# Stepwise edits to a minibinder against a bacterial MIP18 family-like domain-containing protein

Target sequence: MSGKPYKMNSNNLKEKIMETLHKVIDPETGIDVVSMGLIKKLEVTDDEKVELIFSPSMPTCPLGFKLAFDIRNAISQVEGVRQIDMQVTDFIYADKLNQILSEVDRTL

Starting binder: NLKEEFIRRAEKMKSSYERFAFLAMLFFEALDTDDKEKIRNIGEAMEYIVEKYGRNDLLMRLILKAFKRKFQ

Here is the predicted structure of the unmutated complex.
């Protein structure tokens, strides 16, 4: 047996990510971000990179800022995730928030 | 002064994340208008809020560090 775990296929990893995202609650509604339809795209590539698009329900709400990081943090804790490429859309400061998300990923 | 006014407004929020998010939105607005005085003062207010209310919050501190690296 090798000293490292077997590489998980993308479908299994995607299912685990969806499961953990069901635990991320929008504090305004008390409903998870998946059930609210805020995850517009979720794909896992063959090299275990997670591609995600998040659209907060209110384009001007400061809590959309926090939810983006809650989502990113939840994904980062899933075993097998090697990289996260998250984009926020439909947010008044999407470009700036996306720059911050990219920078946080680089330093972790 | 201007920094203390931003802190006072943020402290009206009920949680550490609301305080930080409020200031972050104002910071982004200041960037869009290239208001250097506001950028500096809001940035200092964000540092204050993280130190006072987010001392044990690793994510909040990492986000603050990212703001400083990206927008300074």
């Amino acid at each position: 047996m090798s000293g490292k775990p077997y590489k998980m296929n993308s479908n299994n990893l995607k299912e685990k990510i969806m499961e953990t995202l069901h635990k991320v609650i929008d504090p305004e509604t008390g409903i998870d971000v998946v059930s609210m339809g805020l995850i517009k795209k979720l794909e896992v590539t063959d090299d275990e990179k997670v591609e995600l698009i998040f659209s907060p329900s209110m384009p001007t709400c400061p809590l959309g800022f926090k939810l983006a990081f809650d989502i990113r943090n939840a994904i980062s804790q899933v075993e097998g995730v090697r990289q996260i490429d998250m984009q926020v859309t439909d947010f008044i400061y999407a470009d700036k928030l996306n720059q911050i998300l990219s920078e946080v990923d680089r330093t972790l | 002064n201007l920094k203390e006014e931003f802190i006072r407004r943020a402290e009206k929020m009920k949680s550490s994340y609301e305080r930080f998010a409020f200031l972050a939105m104002l910071f982004f607005e200041a960037l869009d208008t290239d208001d250097k005085e506001k950028i500096r003062n809001i940035g200092e207010a964000m540092e204050y809020i993280v130190e006072k209310y987010g001392r044990n919050d690793l994510l909040m501190r990492l986000i603050l560090k990212a703001f400083k690296r990206k927008f300074q």

All structures and binding outcomes here are in silico predictions from a model, not measurements.

## Step 1: A21V

Versus the starting design, which serves as the first reference, A21V is predicted to bind better. Binder A21, on helix 2, only grazes target P62, whereas valine rests against both P62 and F65. Its two extra methyl groups probably fill a small gap beside these nonpolar rings. The variant becomes the reference.

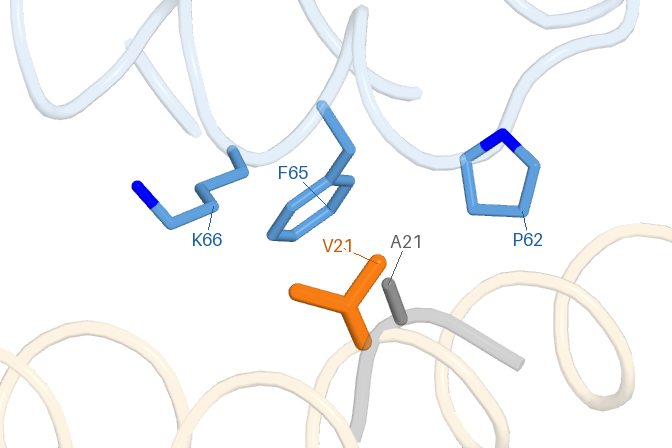
A21V beside target P62, F65 and K66, with the old side chain in gray, the new one in orange and target residues in blue. Dashes in these pictures mark polar contacts in a single prediction; the text follows the consensus of the predictions, so the two can differ.

## Step 2: E29P and I63A

Predicted binding under E29P and I63A is severely impaired. In the reference, binder E29 on helix 2 brushes target Y93, and binder I63 on helix 4 lies against target F69. The variant has no reliable docked structure, so contacts cannot separate the effect of a proline within a helix from that of a shortened side chain. Both edits are dropped.

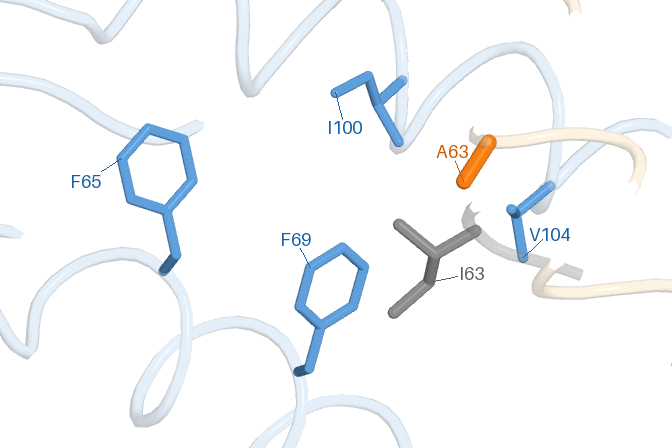
I63A with target F65, F69, I100 and V104.

## Step 3: E29P

For E29P alone, the predicted verdict is a greatly impaired binder, and the edit is discarded. The model again cannot place the binder with confidence. Glutamate makes little contact with target Y93, so the likelier cause is that proline, lacking an amide hydrogen, disturbs helix 2. This edit suffices to explain step 2, leaving the effect of I63A unresolved.

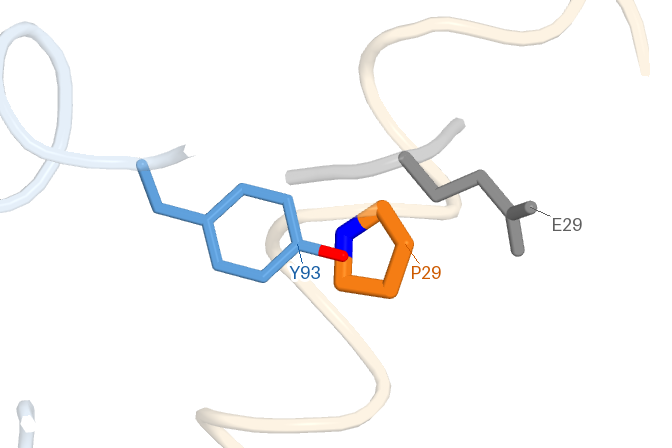
E29P with target Y93.

## Step 4: Y17T and E29P

Versus the reference, Y17T with E29P is predicted to bind far worse. Threonine on helix 2 keeps the tyrosine's contact with target K66, but the proline has no consistent partner and the binder shifts. Binder F20 gains target K66 and F69, while binder V21 loses target F65 and binder M25 loses target P62 and F91. The proline could account for the whole decline, and neither edit is kept.

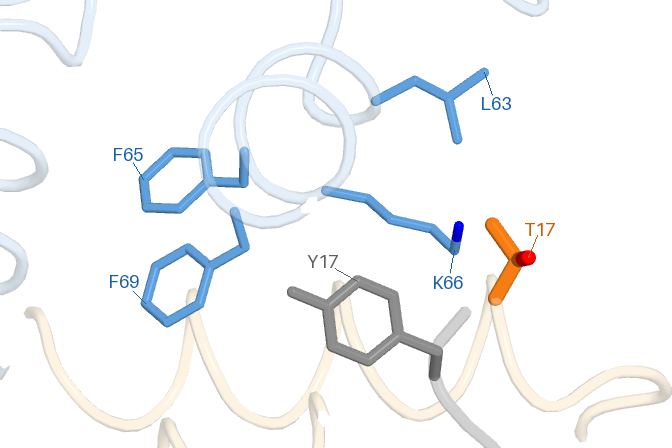
Y17T with target L63, F65, K66 and F69.

## Step 5: L62F and F71L

Modelled binding under L62F and F71L is strongly impaired. Both sites lie on helix 4, where binder L62 meets target L108 and binder F71 covers target K96, Q99 and I100. No dependable complex emerges. Crowding at the first site and lost aromatic surface at the second are both plausible, and the reference stands.

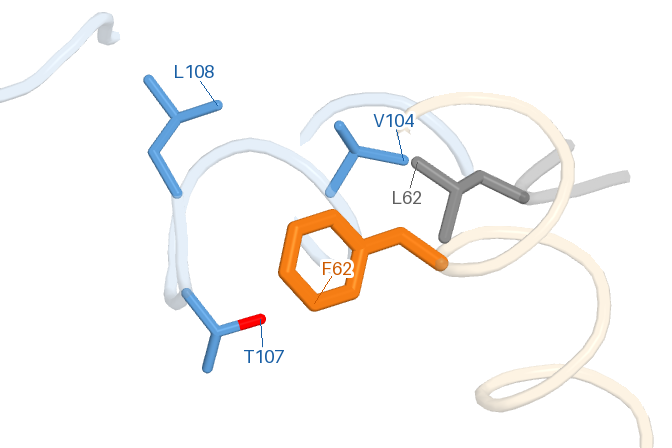
L62F with target V104, T107 and L108.

## Step 6: F28H and K70S

The computed verdict on F28H with K70S is a much weaker binder. Binder F28, on helix 2, nestles among target F65, Y93, K96 and L97, while binder K70, on helix 4, touches target Q99. The variant's placement is uncertain. A smaller, more polar ring may suit the largely nonpolar F28 site poorly, although the serine could contribute. Neither edit is retained.

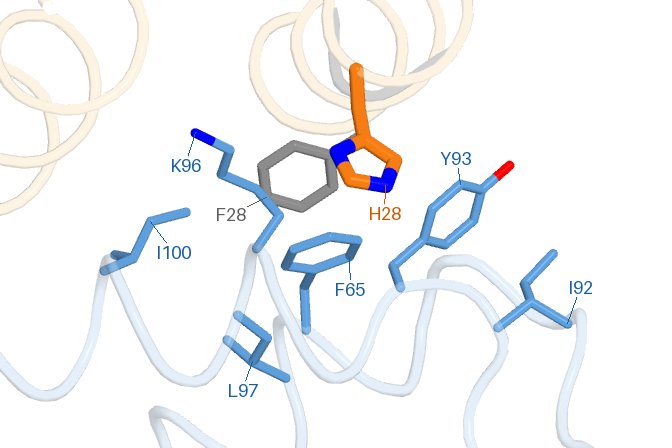
F28H with target F65, I92, Y93, K96, L97 and I100.

## Step 7: Y17I and F28V

Relative to the reference, Y17I with F28V is expected to bind far worse. The edits remove binder rings that lie against target K66 and the target F65/Y93 patch, respectively, and no credible docking remains. Valine is nonpolar but may be too short to span that patch, and two new β-branched residues may also weaken helix 2. The pair is set aside.

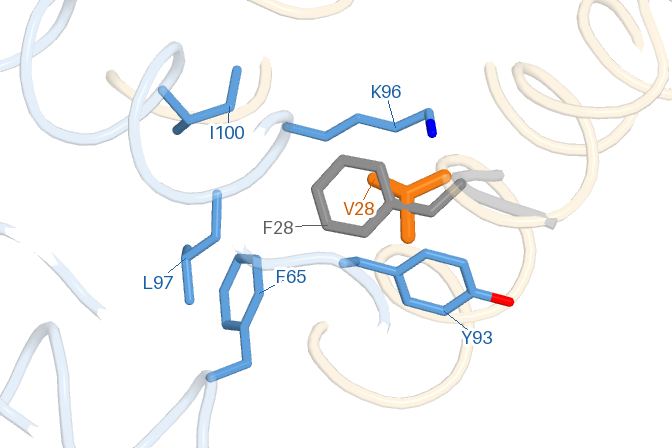
F28V, with the variant laid onto the earlier design's pose, beside target F65, Y93, K96, L97 and I100.

## Step 8: Y17W and K70Y

Binding under Y17W and K70Y is predicted to be heavily impaired. Tryptophan retains the contact with target K66. Tyrosine at binder position 70 hydrogen-bonds to target Q99, which the lysine only touched, and reaches target I100. However, binder F20 loses target F65, and binder F71 loses target K96 and Q99. The larger rings may win local contacts at their neighbours' expense, and the reference is unchanged.

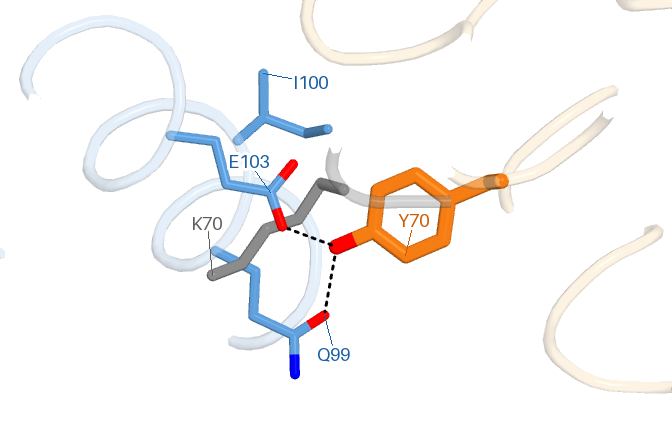
K70Y, with the old binder laid onto the new pose, beside target Q99, I100 and E103.

## Step 9: V21L and A66Q

For V21L with A66Q, the model's verdict is a severely impaired binder. In the reference, binder V21 fits against target P62 and F65, and binder A66 on helix 4 against target I100 and E103. The variant cannot be docked convincingly. Leucine may overfill its site, or the polar glutamine may sit badly against target I100. Both edits are dropped.

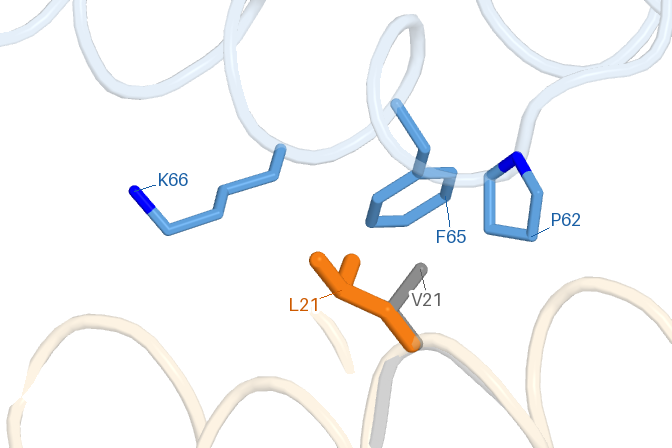
V21L, with the variant laid onto the earlier design's pose, beside target P62, F65 and K66.

## Step 10: V21S and A66V

Versus the reference, V21S with A66V is predicted to bind better. Where valine offered only nonpolar contact, binder S21 hydrogen-bonds to the target backbone at P62, F65 and K66 and sits against the latter two. Binder V66 presents more nonpolar surface than alanine to the same partners, target I100 and E103.

Elsewhere, binder Y17 and F20 gain target F69 and binder E18 gains target K66. Binder F20 leaves target F65, and target K96 loses both binder L31 and its salt bridge with binder D32. A small hydroxyl able to reach the target backbone is an attractive explanation, but neither edit is isolated. Both enter the reference.

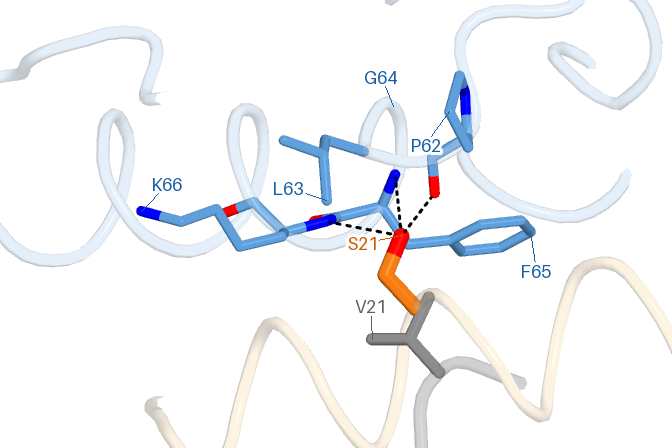
V21S with target P62, L63, G64, F65 and K66.

## Step 11: I63A and F67M

Predicted binding under I63A and F67M is improved. On helix 4, alanine keeps the isoleucine's contact with target F69, and methionine settles against target I100, which the phenylalanine now only skims. Binder Y17 gains a hydrogen bond to target N73, binder L59 moves from target N73 to F69, and binder K70 releases target Q99 and E103. A smaller side chain and a more flexible one may together let the helix seat better. Both edits are carried forward.

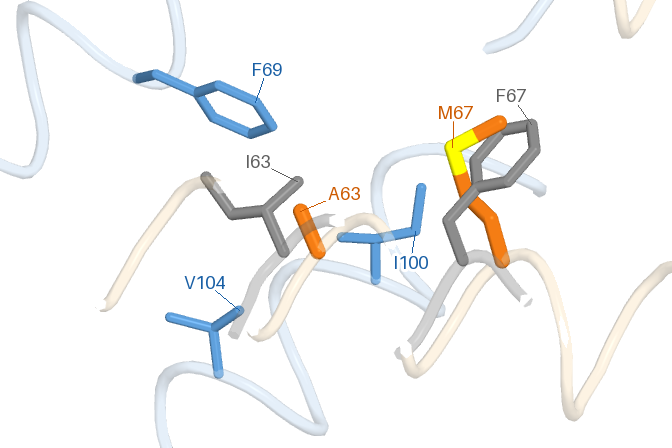
I63A and F67M with target F69, I100 and V104.

## Step 12: A24L and F71D

The predicted verdict on A24L with F71D is a far weaker binder. Leucine on helix 2 extends the alanine's contact with target F65 to F69, but aspartate holds neither of the phenylalanine's partners, target K96 and Q99. Binder Y17 loses its hydrogen bond to target N73, and binder S21 its bond to the target F65 backbone, despite a new salt bridge from binder K65 to target E103. Leucine may wedge the surfaces apart, or the lost ring may loosen helix 4. Neither edit is kept.

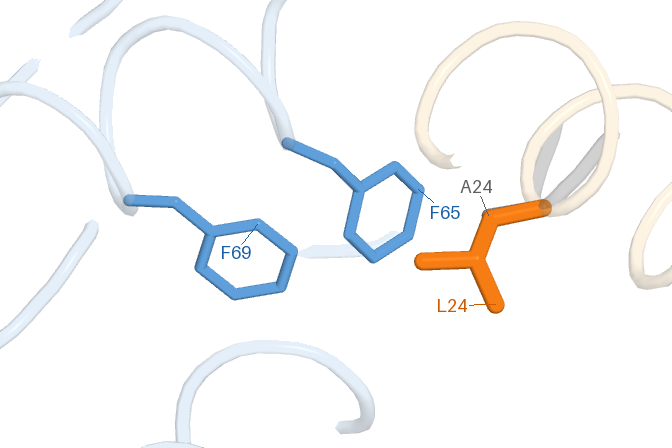
A24L with target F65 and F69.

## Step 13: A63L and F71N

Compared with the reference, A63L with F71N is expected to bind far worse. The edits add bulk against target F69 and remove the ring lying on target K96 and Q99, leaving no trustworthy pose. Because isoleucine occupies binder position 63 in earlier references, size alone is an incomplete explanation, and loss of binder F71 is also suspect. The reference stands.

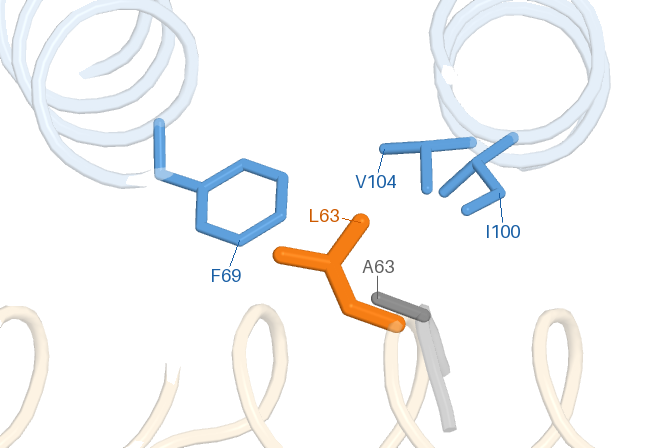
A63L with target F69, I100 and V104.

## Step 14: F28Y and E29Q

Modelled binding under F28Y and E29Q is impaired. Tyrosine keeps the phenylalanine's contacts with target F65, Y93 and K96. Glutamine preserves the backbone hydrogen bond from binder position 29 to target Y93 and also leans on that residue. The losses are more distant, as binder F71 leaves target K96 and Q99 and binder Y17 lies less closely against target N73. Local contacts do not explain the decline, and both edits are dropped.

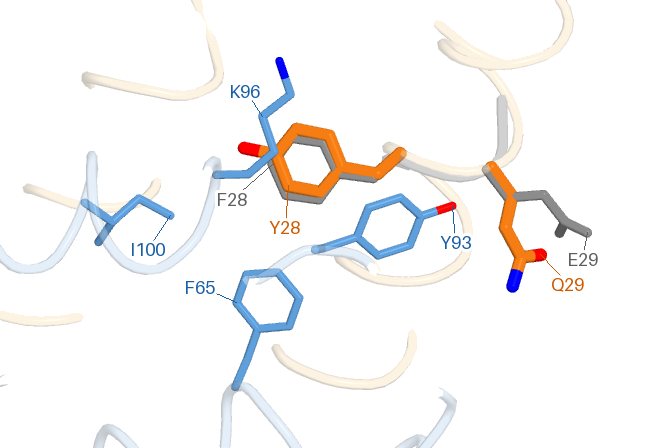
F28Y and E29Q with target F65, Y93, K96 and I100.

## Step 15: M67D

For M67D, the computed verdict is a greatly impaired binder. Aspartate exchanges the methionine's contact with target I100 for a salt bridge to target K96. Along helix 4, binder L62, A63 and V66 lose target T107, F69 and E103, respectively. The ion pair apparently cannot offset placing a charge at a nonpolar site, so methionine stays.

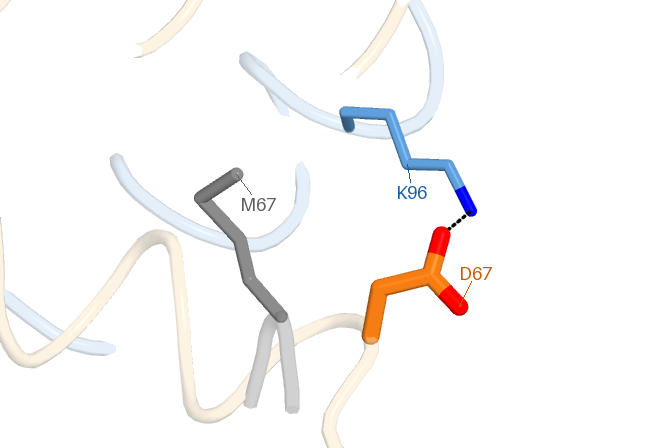
M67D, with the old binder laid onto the new pose, beside target K96.

## Step 16: F28D and L59F

Versus the reference, F28D with L59F is predicted to bind far worse. Aspartate replaces the ring that meets target F65, Y93 and K96, while phenylalanine enlarges a helix 4 residue lying against target F69 and V104. The model finds no convincing arrangement. A charge in the aromatic patch is probably costly, though crowding at binder position 59 cannot be excluded. The pair is discarded.

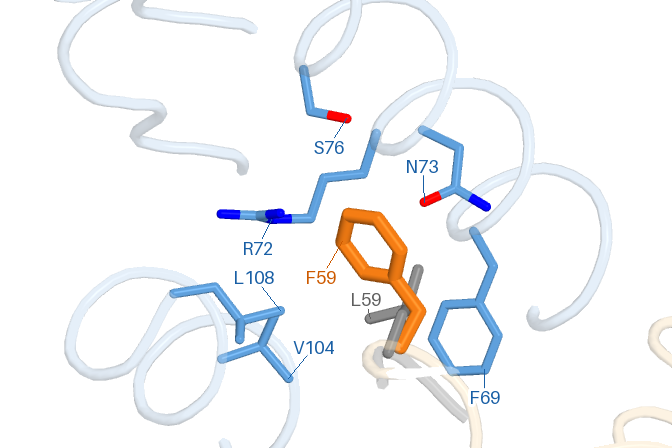
L59F, with the variant laid onto the earlier design's pose, beside target F69, R72, N73, S76, V104 and L108.

## Step 17: Y17T

Predicted binding under Y17T is essentially preserved. Binder Y17 lies along target K66, F69, D70 and N73, hydrogen-bonding to the last. Threonine reaches only target K66 and D70 but hydrogen-bonds to both, which may compensate for its smaller surface. This supports proline as the main liability in step 4, although the surrounding sequence differs. With no clear gain, the reference keeps tyrosine.

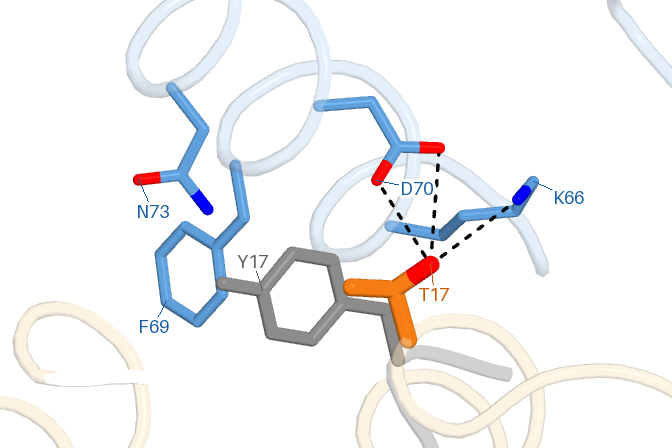
Y17T with target K66, F69, D70 and N73.

## Step 18: S21F and F28M

The model's verdict on S21F with F28M is a much weaker binder, with no well-defined complex. Phenylalanine cannot make the serine's hydrogen bonds to the target backbone at P62, F65 and K66, and is probably too large for that space. Methionine also removes the flat ring facing target F65, Y93 and K96. Either change could be responsible, and neither is retained.

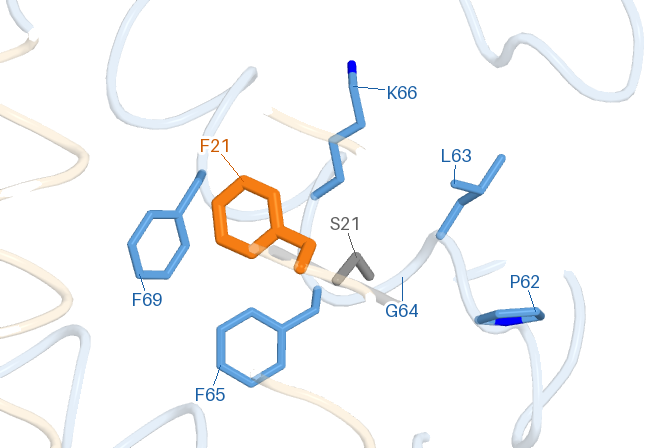
S21F with target P62, L63, G64, F65, K66 and F69.

## Step 19: M25Y and V66F

Versus the reference, M25Y with V66F is predicted to bind about equally well. On helix 2, tyrosine keeps the methionine's contacts with target P62, F65, F91 and Y93, adds target T60, C61 and I92, and hydrogen-bonds to the T60 backbone. Phenylalanine adds target Q99 to the valine's partners, I100 and E103. Meanwhile, binder L62 loses target V104 and binder F71 loses target Q99. Both rings appear to fit, but the wider footprint brings no net gain and the reference is unchanged.

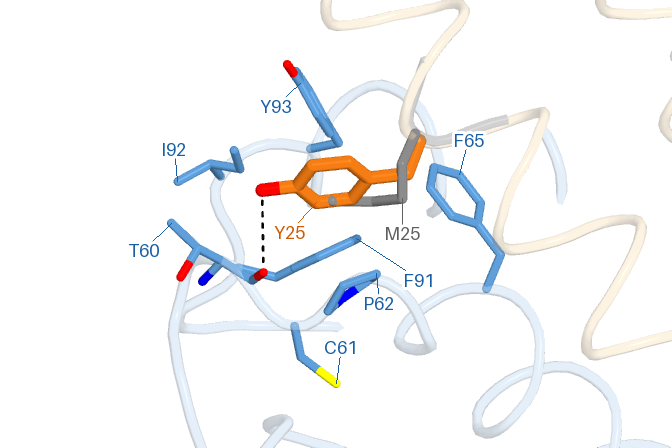
M25Y with target T60, C61, P62, F65, F91, I92 and Y93.

## Final design

The best design is the reference from step 11, which differs from the start by A21S, I63A, A66V and F67M. Its interface is modelled with confidence, and it is predicted to bind far better than the starting design.

Final binder: NLKEEFIRRAEKMKSSYERFSFLAMLFFEALDTDDKEKIRNIGEAMEYIVEKYGRNDLLMRLALKVMKRKFQ

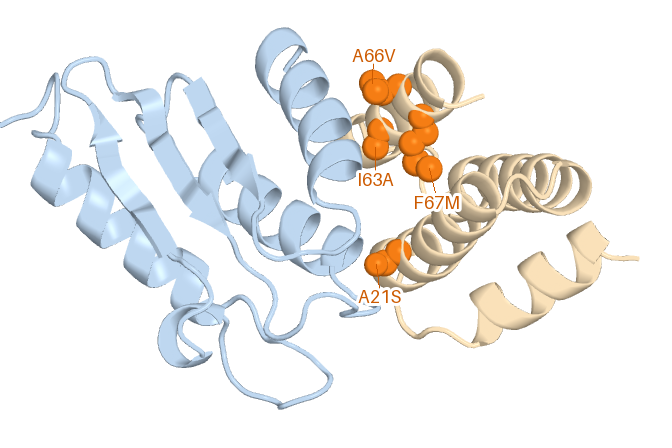
The whole final complex, with the target in pale blue, the binder in pale orange and side chains that differ from the start as orange spheres.

## What the predictions favor against this target

The predictions favor two binder helices covering a largely nonpolar surface around target F65, F69, Y93 and I100. On helix 2, position 21 suits a compact residue, either valine or a serine that reaches the target backbone. Binder A24, M25 and F28 surround target F65. Every variant lacking F28 is predicted to bind worse, although each carries a second edit. Position 17 accepts tyrosine or threonine, both able to hydrogen-bond to the target.

On helix 4, the favored set is L59 and L62 near target V104, alanine at 63 against target F69, and valine at 66 and methionine at 67 against target I100. Binder R69 pairs with target E103. Binder F71 covers target K96 and Q99 and appears worth keeping, again on the evidence of paired edits. Positions 25 and 66 jointly tolerate aromatic rings without clear benefit.

The clearest things to avoid are proline at binder position 29 and aspartate at 67, each strongly disfavored on its own. Paired edits also caution against large residues at 21 and 24. New hydrogen bonds or salt bridges offer little predicted benefit when neighbouring contacts are lost in forming them.